# Side-chain changes in a minibinder against an AsnC/Lrp ligand-binding domain

## The target and its site

The target was an AsnC/Lrp ligand binding domain-containing transcription regulator from Psychrobacter sp. KH172YL61, possibly represented here by a single domain. Its site consisted mainly of a β-strand and a neighbouring helical surface. All structures and binding outcomes described here were computed, not measured.

Target sequence: MIKQYTALLNQEALGFGLTIIANIEVESEKIHELDATRQDFENCPFVQQCYYVTGEWDFVLIFAVKSMDQYNDLTRELFFQNPNIKRFKTLVTMSKAKIGVGLAL

Starting binder, 70 residues: MHEVRRRLRRAFERQLRRGPGVFSFAFRVGDHIYEVVALLPPGPLVERLLRAVYRHILNLIDLAERRSAQ

Structure prediction before any mutation:
């Protein structure tokens, strides 16, 4: 059953030249505060993927952006204006080795 | 304040001389830690990307200092 039709797009052809991975640690892991933080990430159209993870980080975000300047604006809005963000680590790349959305069955 | 920017400038200048590779910079303001890691591929855009990452980190320092002052 197909719930949504989505085409995979060539990011570079559309002018999105940067993939940015942001690792996020939050101040509070209370359910309500985590849900509010997750919702902020989910509502941002430039956050292509958002994962709640185990380990030393709480979230991993994948951004598709046109420039570092665009990412600057996003860090202000998503991270610096959110008091539940304790620390973050930004990984910048222009290269992707493999990107898959299917399942290996 | 000036120490973090000076350390960033030295790291940037070292990476500019090296060219492609992994550029990494981390700093602390108050209780918050900020980290940026950039994979700089070989090719004509390496210097442009490094300069853009450098400007981004300068902006993070400014924002972090404003956050700490509030």
């Amino acid at each position: 059953m197909i719930k949504q039709y989505t085409a995979l797009l060539n990011q570079e052809a559309l002018g999105f030249g940067l993939t940015i991975i942001a690792n996020i640690e939050v101040e509070s892991e209370k359910i309500h505060e985590l849900d509010a933080t997750r919702q902020d990430f989910e509502n941002c159209p430039f956050v292509q993927q958002c994962y709640y993870v185990t380990g030393e980080w709480d979230f991993v975000l994948i951004f598709a952006v046109k420039s570092m300047d665009q990412y600057n604006d996003l860090t202000r809005e998503l991270f610096f204006q959110n008091p539940n963000i304790k620390r973050f680590k930004t990984l910048v790349t222009m290269s992707k080795a493999k990107i898959g959305v299917g399942l290996a069955l | 304040m000036h120490e973090v920017r000076r350390r960033l400038r030295r790291a940037f200048e070292r990476q500019l001389r090296r060219g492609p590779g992994v550029f990494s910079f981390a700093f602390r303001v108050g209780d918050h830690i900020y980290e940026v890691v950039a994979l700089l591929p070989p090719g004509p855009l390496v210097e442009r990307l490094l300069r853009a990452v450098y400007r981004h980190i300068l902006n993070l320092i400014d924002l972090a200092e404003r956050r700490s002052a509030q």

The binder's second strand paired with the target strand through backbone hydrogen bonds to F88, T90 and V92. Its second helix lay across target M68, Y71, N72, R76 and F80. Each variant carried changes to the binder and was compared with the template, the best design up to that point.

## The second helix and the paired strand

H56K replaced a binder histidine that packed against target M68, Y71 and N72 and hydrogen-bonded to N72. The variant showed much poorer predicted binding. No reliable bound arrangement emerged, perhaps because a flexible, charged lysine could not reproduce the ring's combination of compact packing and hydrogen bonding.

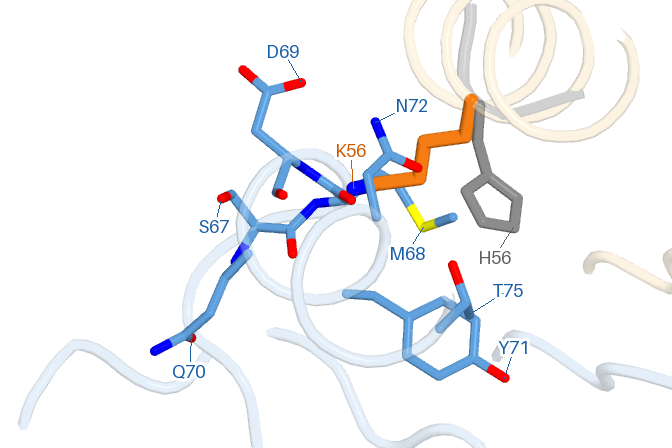
H56K, laid onto the template's pose near target M68, Y71 and N72, with the old side chain in gray, the new one in orange and target residues in blue. The close-ups each come from a single predicted structure, whose polar contacts are dashed; a bond that most other predictions lack is treated as absent in the text.

L49W enlarged a helix leucine that rested on target M94. Relative to the template, it seemed to strongly disfavor complex formation in the prediction. The tryptophan kept M94 and also reached target L18, so the contacts alone did not explain the loss. Its bulk may have strained the fit between the binder's helix and sheet.

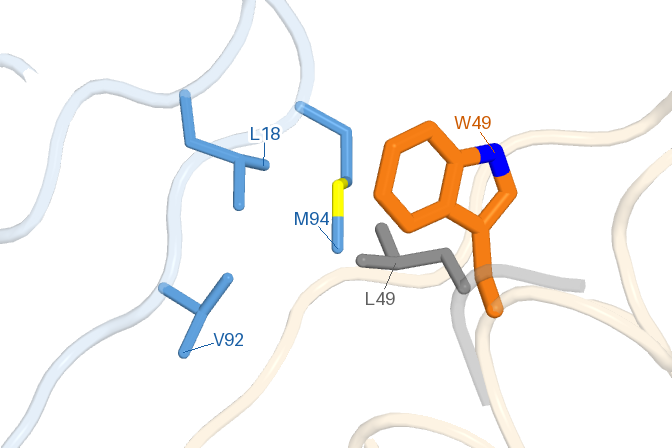
L49W beside target L18, V92 and M94.

Y34L removed the aromatic ring of a strand tyrosine that lay against target F80 and F88. With Y34L, the binder was expected to grip the target far worse. Its placement became uncertain, suggesting that a hydrophobic side chain alone could not stand in for tyrosine against these phenylalanines.

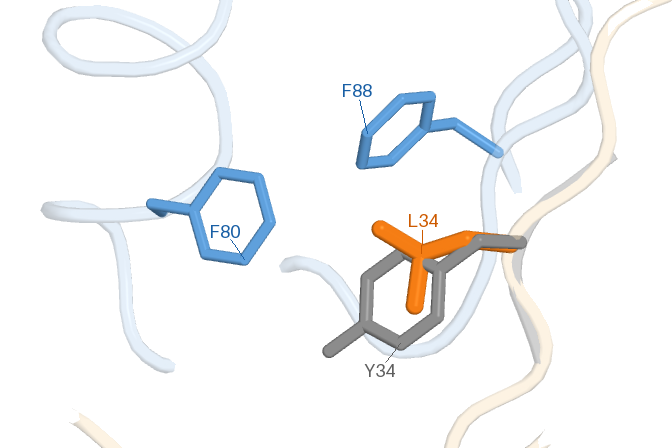
Y34L beside target F80 and F88.

E35Y changed a strand glutamate whose backbone bonded to target F88 and T90, and whose side chain lay along target K89 and formed a salt bridge with it. Against the target, the variant was predicted to perform far worse than the template. It had no dependable docked structure. Losing the charge that complemented K89 was a likely cause.

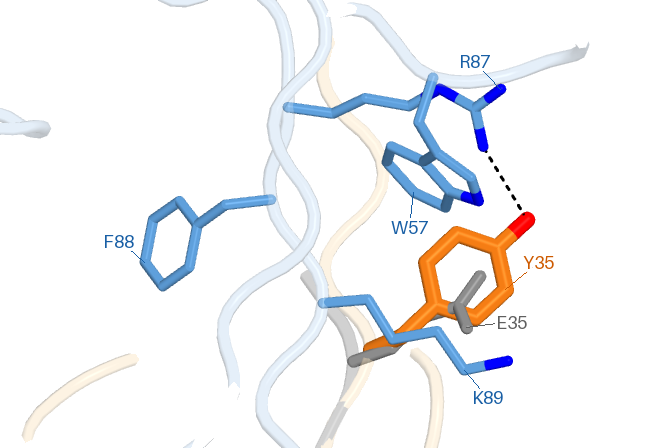
E35Y with target W57, R87, F88 and K89.

Y34D put an acid in place of the tyrosine touching target F80 and F88. Predicted affinity diminished sharply versus the template. The complex could not be modelled with confidence, probably because aspartate gave up the ring's packing and brought a charge to a nonpolar patch.

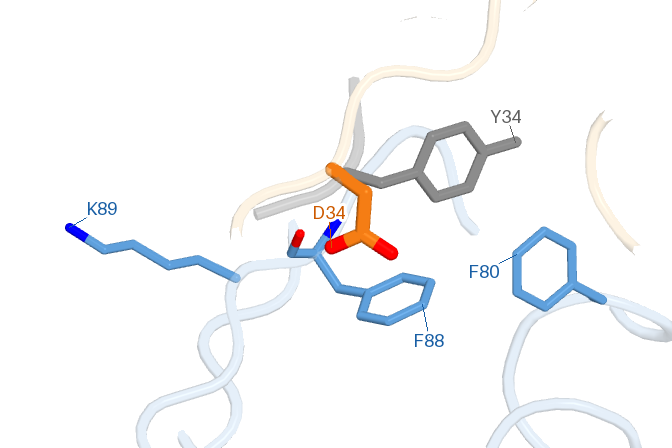
Y34D with target F80, F88 and K89.

E35P + A38M + L49F + A64K altered the glutamate paired with target K89, the leucine on target M94, and two alanines that only grazed target V92 and F80, respectively. The variant showed much poorer computed binding. No clear binding mode remained. Proline lacks the backbone NH used in strand pairing, which made E35P a plausible contributor, but the four effects could not be separated.

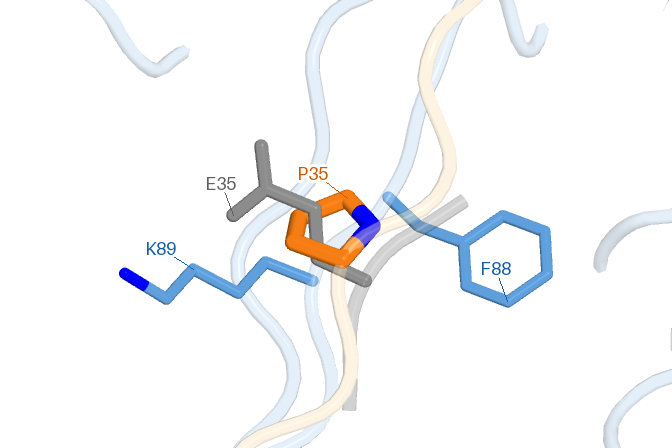
E35P near target F88 and K89, with the variant laid onto the template's pose.

## Around target F80 and F88

L60A shortened a helix leucine that shared target F80 and F88 with binder Y34. In the prediction, it seemed to disfavor complex formation heavily relative to the template. The binder had no well-defined position, consistent with alanine leaving a cavity in this hydrophobic cluster.

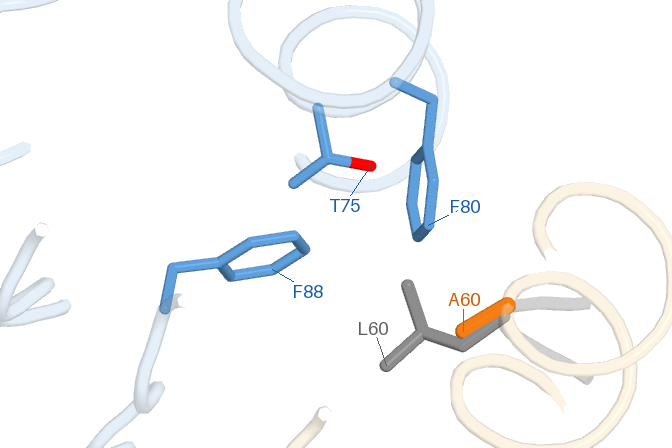
L60A with target T75, F80 and F88.

I33A trimmed a strand isoleucine that made only marginal contact with target K86, R87 and F88. With I33A, the binder was predicted to grip the target better, and this variant became the template. The alanine packed against R87 and formed a backbone hydrogen bond with F88. Removing the branched side chain probably let the strands draw closer and extend their pairing.

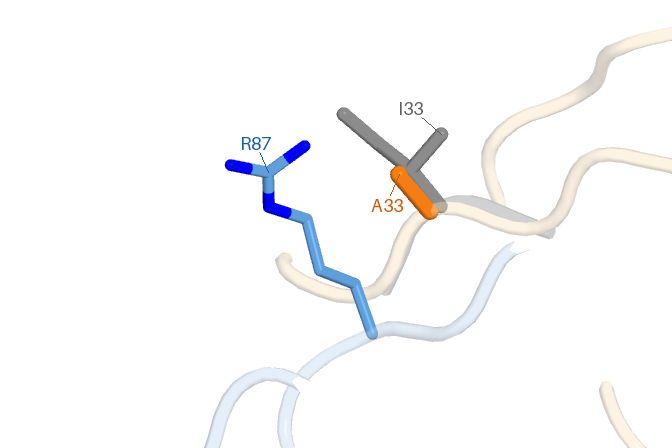
I33A beside target R87.

A64K lengthened a helix alanine at the fringe of target F80. The variant was expected to perform far worse against the target than the template. No trustworthy complex was obtained. Although the alanine made little contact, its position may have lacked room for a long, charged side chain.

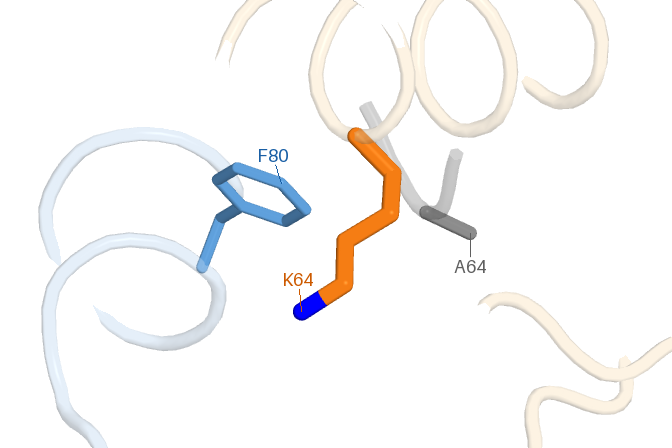
A64K beside target F80.

E35S + A38K + H56K + L60F changed the partner of target K89, the alanine skimming target V92, the histidine bonded to target N72, and the leucine on target F80 and F88. Computed affinity fell far below the template's. The binding geometry was unresolved. H56K had been damaging alone and might have sufficed here, so little could be inferred about the other changes.

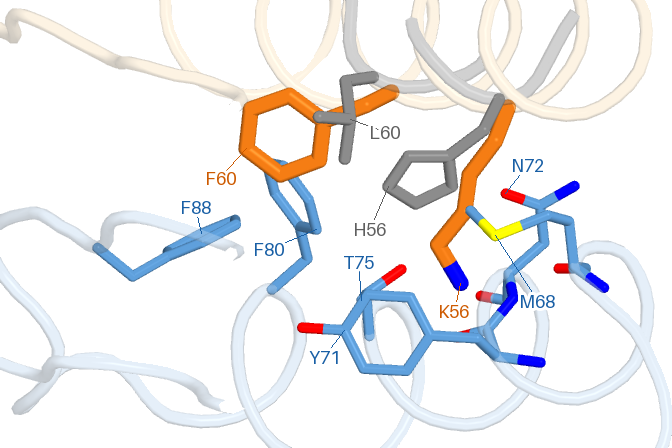
H56K and L60F, laid onto the template's pose near target M68, Y71, N72, F80 and F88.

Y34L + L63Q + A64E + R67S altered the tyrosine on target F80 and F88, a leucine on target R76 and F80, the alanine near F80, and an arginine bonded to the backbone of target I85. The variant showed much poorer predicted binding. It could not be placed reliably. Y34L had produced a similar loss alone, leaving the effects of the helix changes unknown.

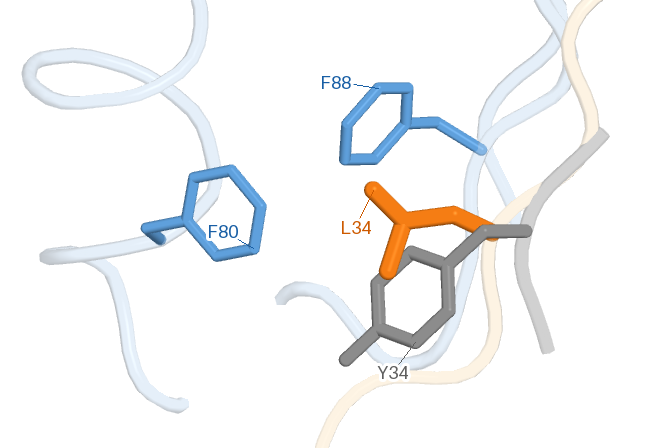
Y34L, one of the combined changes, beside target F80 and F88.

H2P + R18E + P42A + L63M changed three binder residues with no persistent target contact, along with the leucine on target R76 and F80. Relative to the template, the set seemed to favor complex formation in the prediction, and it became the new template, with I33A retained. Methionine kept both contacts, and binder N59 again packed against target N72, as it had at the start. The flexible methionine may have fitted better, but the distant changes could also have helped through the binder's fold or charge.

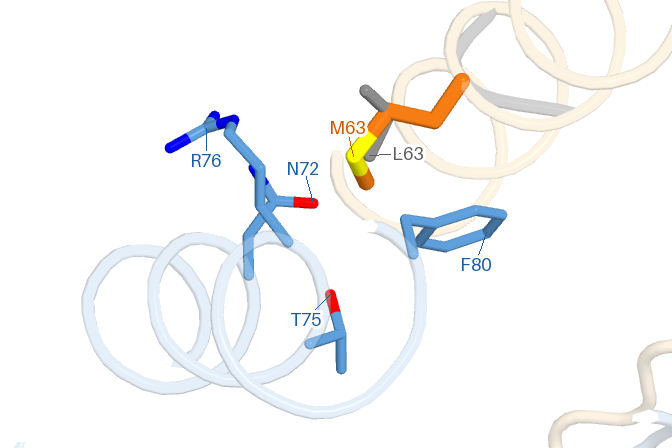
L63M with target N72, T75, R76 and F80.

## Side chains along the strand and the helix end

V37L enlarged a strand valine that packed on target L91 and made backbone bonds to target T90 and V92. With V37L, the binder was modelled to grip the target worse. The backbone bonds survived, but the side chain met target K89 instead of L91. Valine's β-branched shape probably suited both the strand and its hydrophobic neighbour better.

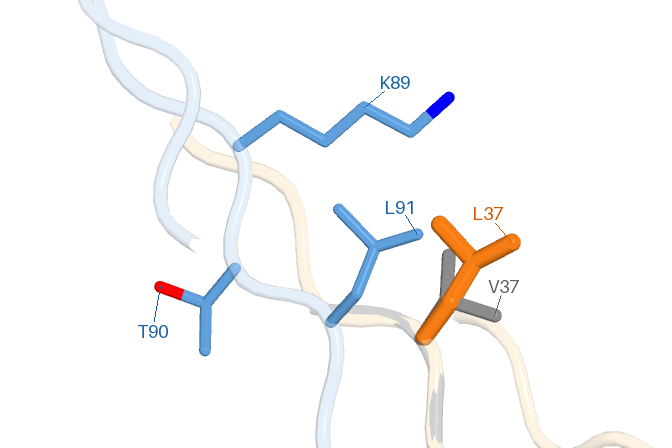
V37L with target K89, T90 and L91.

L16R + V29D + M63E + S68R changed the methionine on target R76 and F80, plus three binder residues without lasting target contacts. The variant was predicted to perform worse against the target than the template. Glutamate kept both contacts and added a salt bridge to R76. Binder R67 gained packing on F80 and bonds to the backbone of target F79 and F80, while binder H32 lost a hydrogen bond to target E27. The new contacts may have been outweighed by charges replacing hydrophobic residues that supported the fold, though no change was isolated.

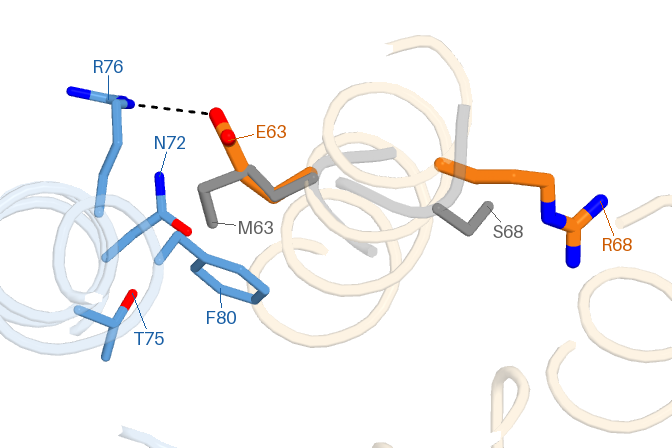
M63E and S68R with target N72, T75, R76 and F80.

Y34F removed only the hydroxyl from the tyrosine on target F80 and F88. Predicted affinity diminished versus the template. Phenylalanine kept both contacts, and the loss was milder than those seen with leucine or aspartate. The ring thus seemed to supply much of the fit, while the contacts left the hydroxyl's role unexplained.

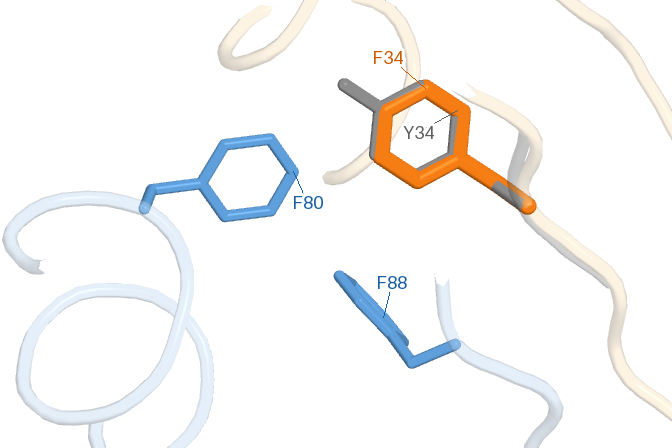
Y34F beside target F80 and F88.

E35I placed a hydrophobic, β-branched residue at the position salt-bridged to target K89. The variant showed much poorer computed binding. Backbone pairing and packing on K89 persisted, but the salt bridge disappeared. Binder V36 also lost contact with target T90, and binder H56 lost its bond to target N72. As with E35Y, the result suggested that the charge mattered, possibly by holding the wider interface in position.

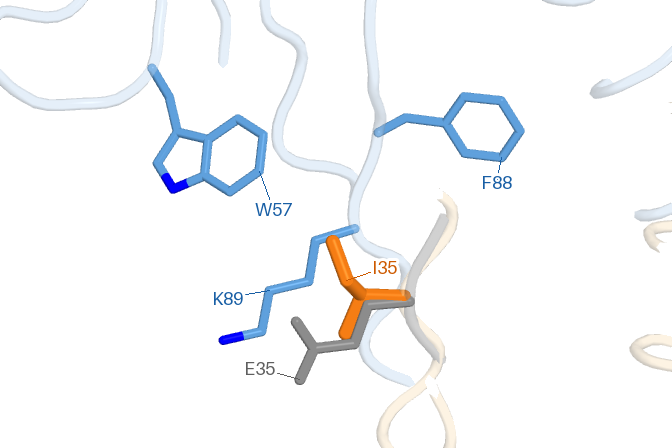
E35I with target W57, F88 and K89.

V36L + V37L + L49T + R67K changed the valines on target T90 and L91, the leucine on target M94, and the arginine bonded to target I85. Relative to the template, the set seemed to strongly disfavor the modelled complex. The new residues at 36, 49 and 67 kept their partners, but L37 again shifted to target K89, and binder V53 lost contact with target M68. The loss exceeded that from V37L alone, so the other changes probably added to it.

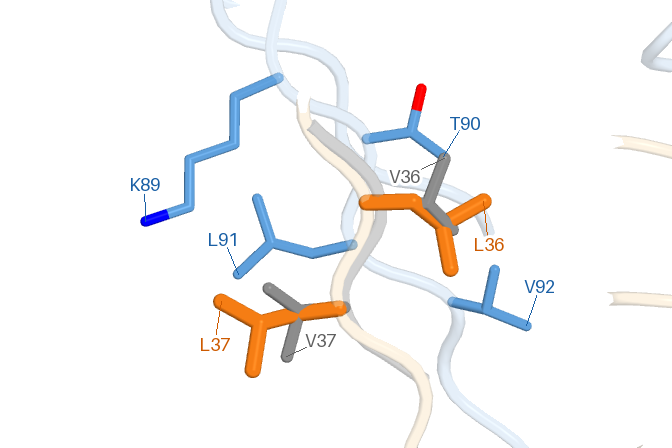
V36L and V37L with target K89, T90, L91 and V92.

Y34W enlarged the aromatic residue lying on target F80 and F88. With Y34W, the binder was expected to grip the target far worse. Tryptophan still touched both phenylalanines, so no missing contact accounted for the result. Together with the other changes here, this suggested a space closely matched to tyrosine.

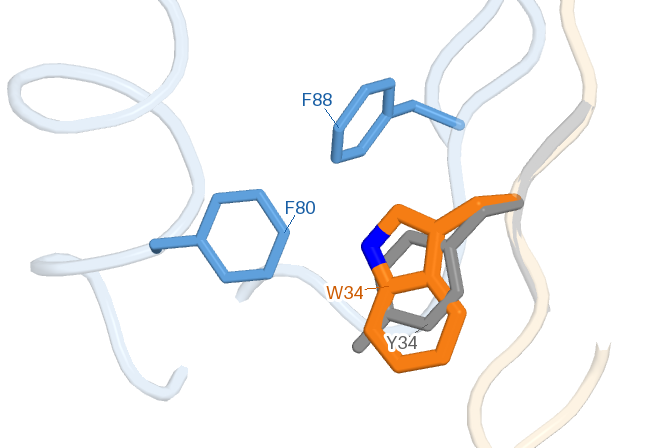
Y34W beside target F80 and F88.

## The resulting interface

The best design carried H2P + R18E + I33A + P42A + L63M. Its predicted binding was far better than the starting binder's, and its interface was modelled with confidence.

Final binder: MPEVRRRLRRAFERQLREGPGVFSFAFRVGDHAYEVVALLPAGPLVERLLRAVYRHILNLIDMAERRSAQ

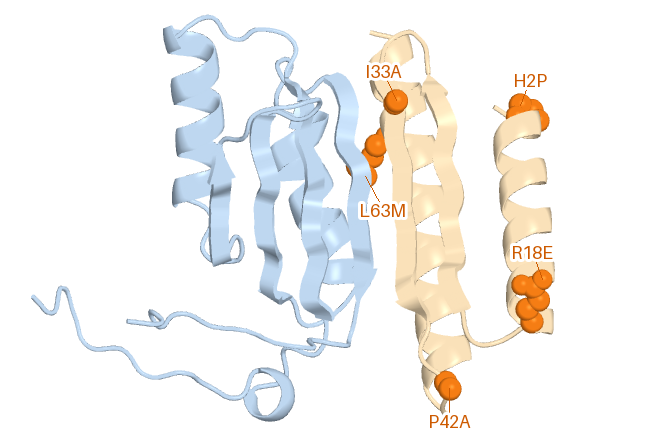
The whole final complex, with the target in pale blue, the binder in pale orange and side chains that differ from the start as orange spheres.

The predictions favored a binder strand paired with target F88, T90 and V92 through the backbone of residues 33, 35, 37 and 39. Along it, they preferred a small alanine at 33, tyrosine at 34 against target F80 and F88, glutamate at 35 opposite target K89, and valine at 37 against target L91.

On the binder helix, they favored leucine at 49 on target M94, histidine at 56 bonded to target N72, leucine at 60 beside Y34, and a small residue at 64. Methionine at 63 was compatible with target R76 and F80, although its benefit was never isolated.

The changes to avoid, by these predictions, were replacing Y34 even with another aromatic, removing the charge at 35, shrinking L60, putting lysine at 56 or 64, and adding bulk at 37 or 49. Close strand pairing and well-fitted side chains appeared to matter more than additional contacts.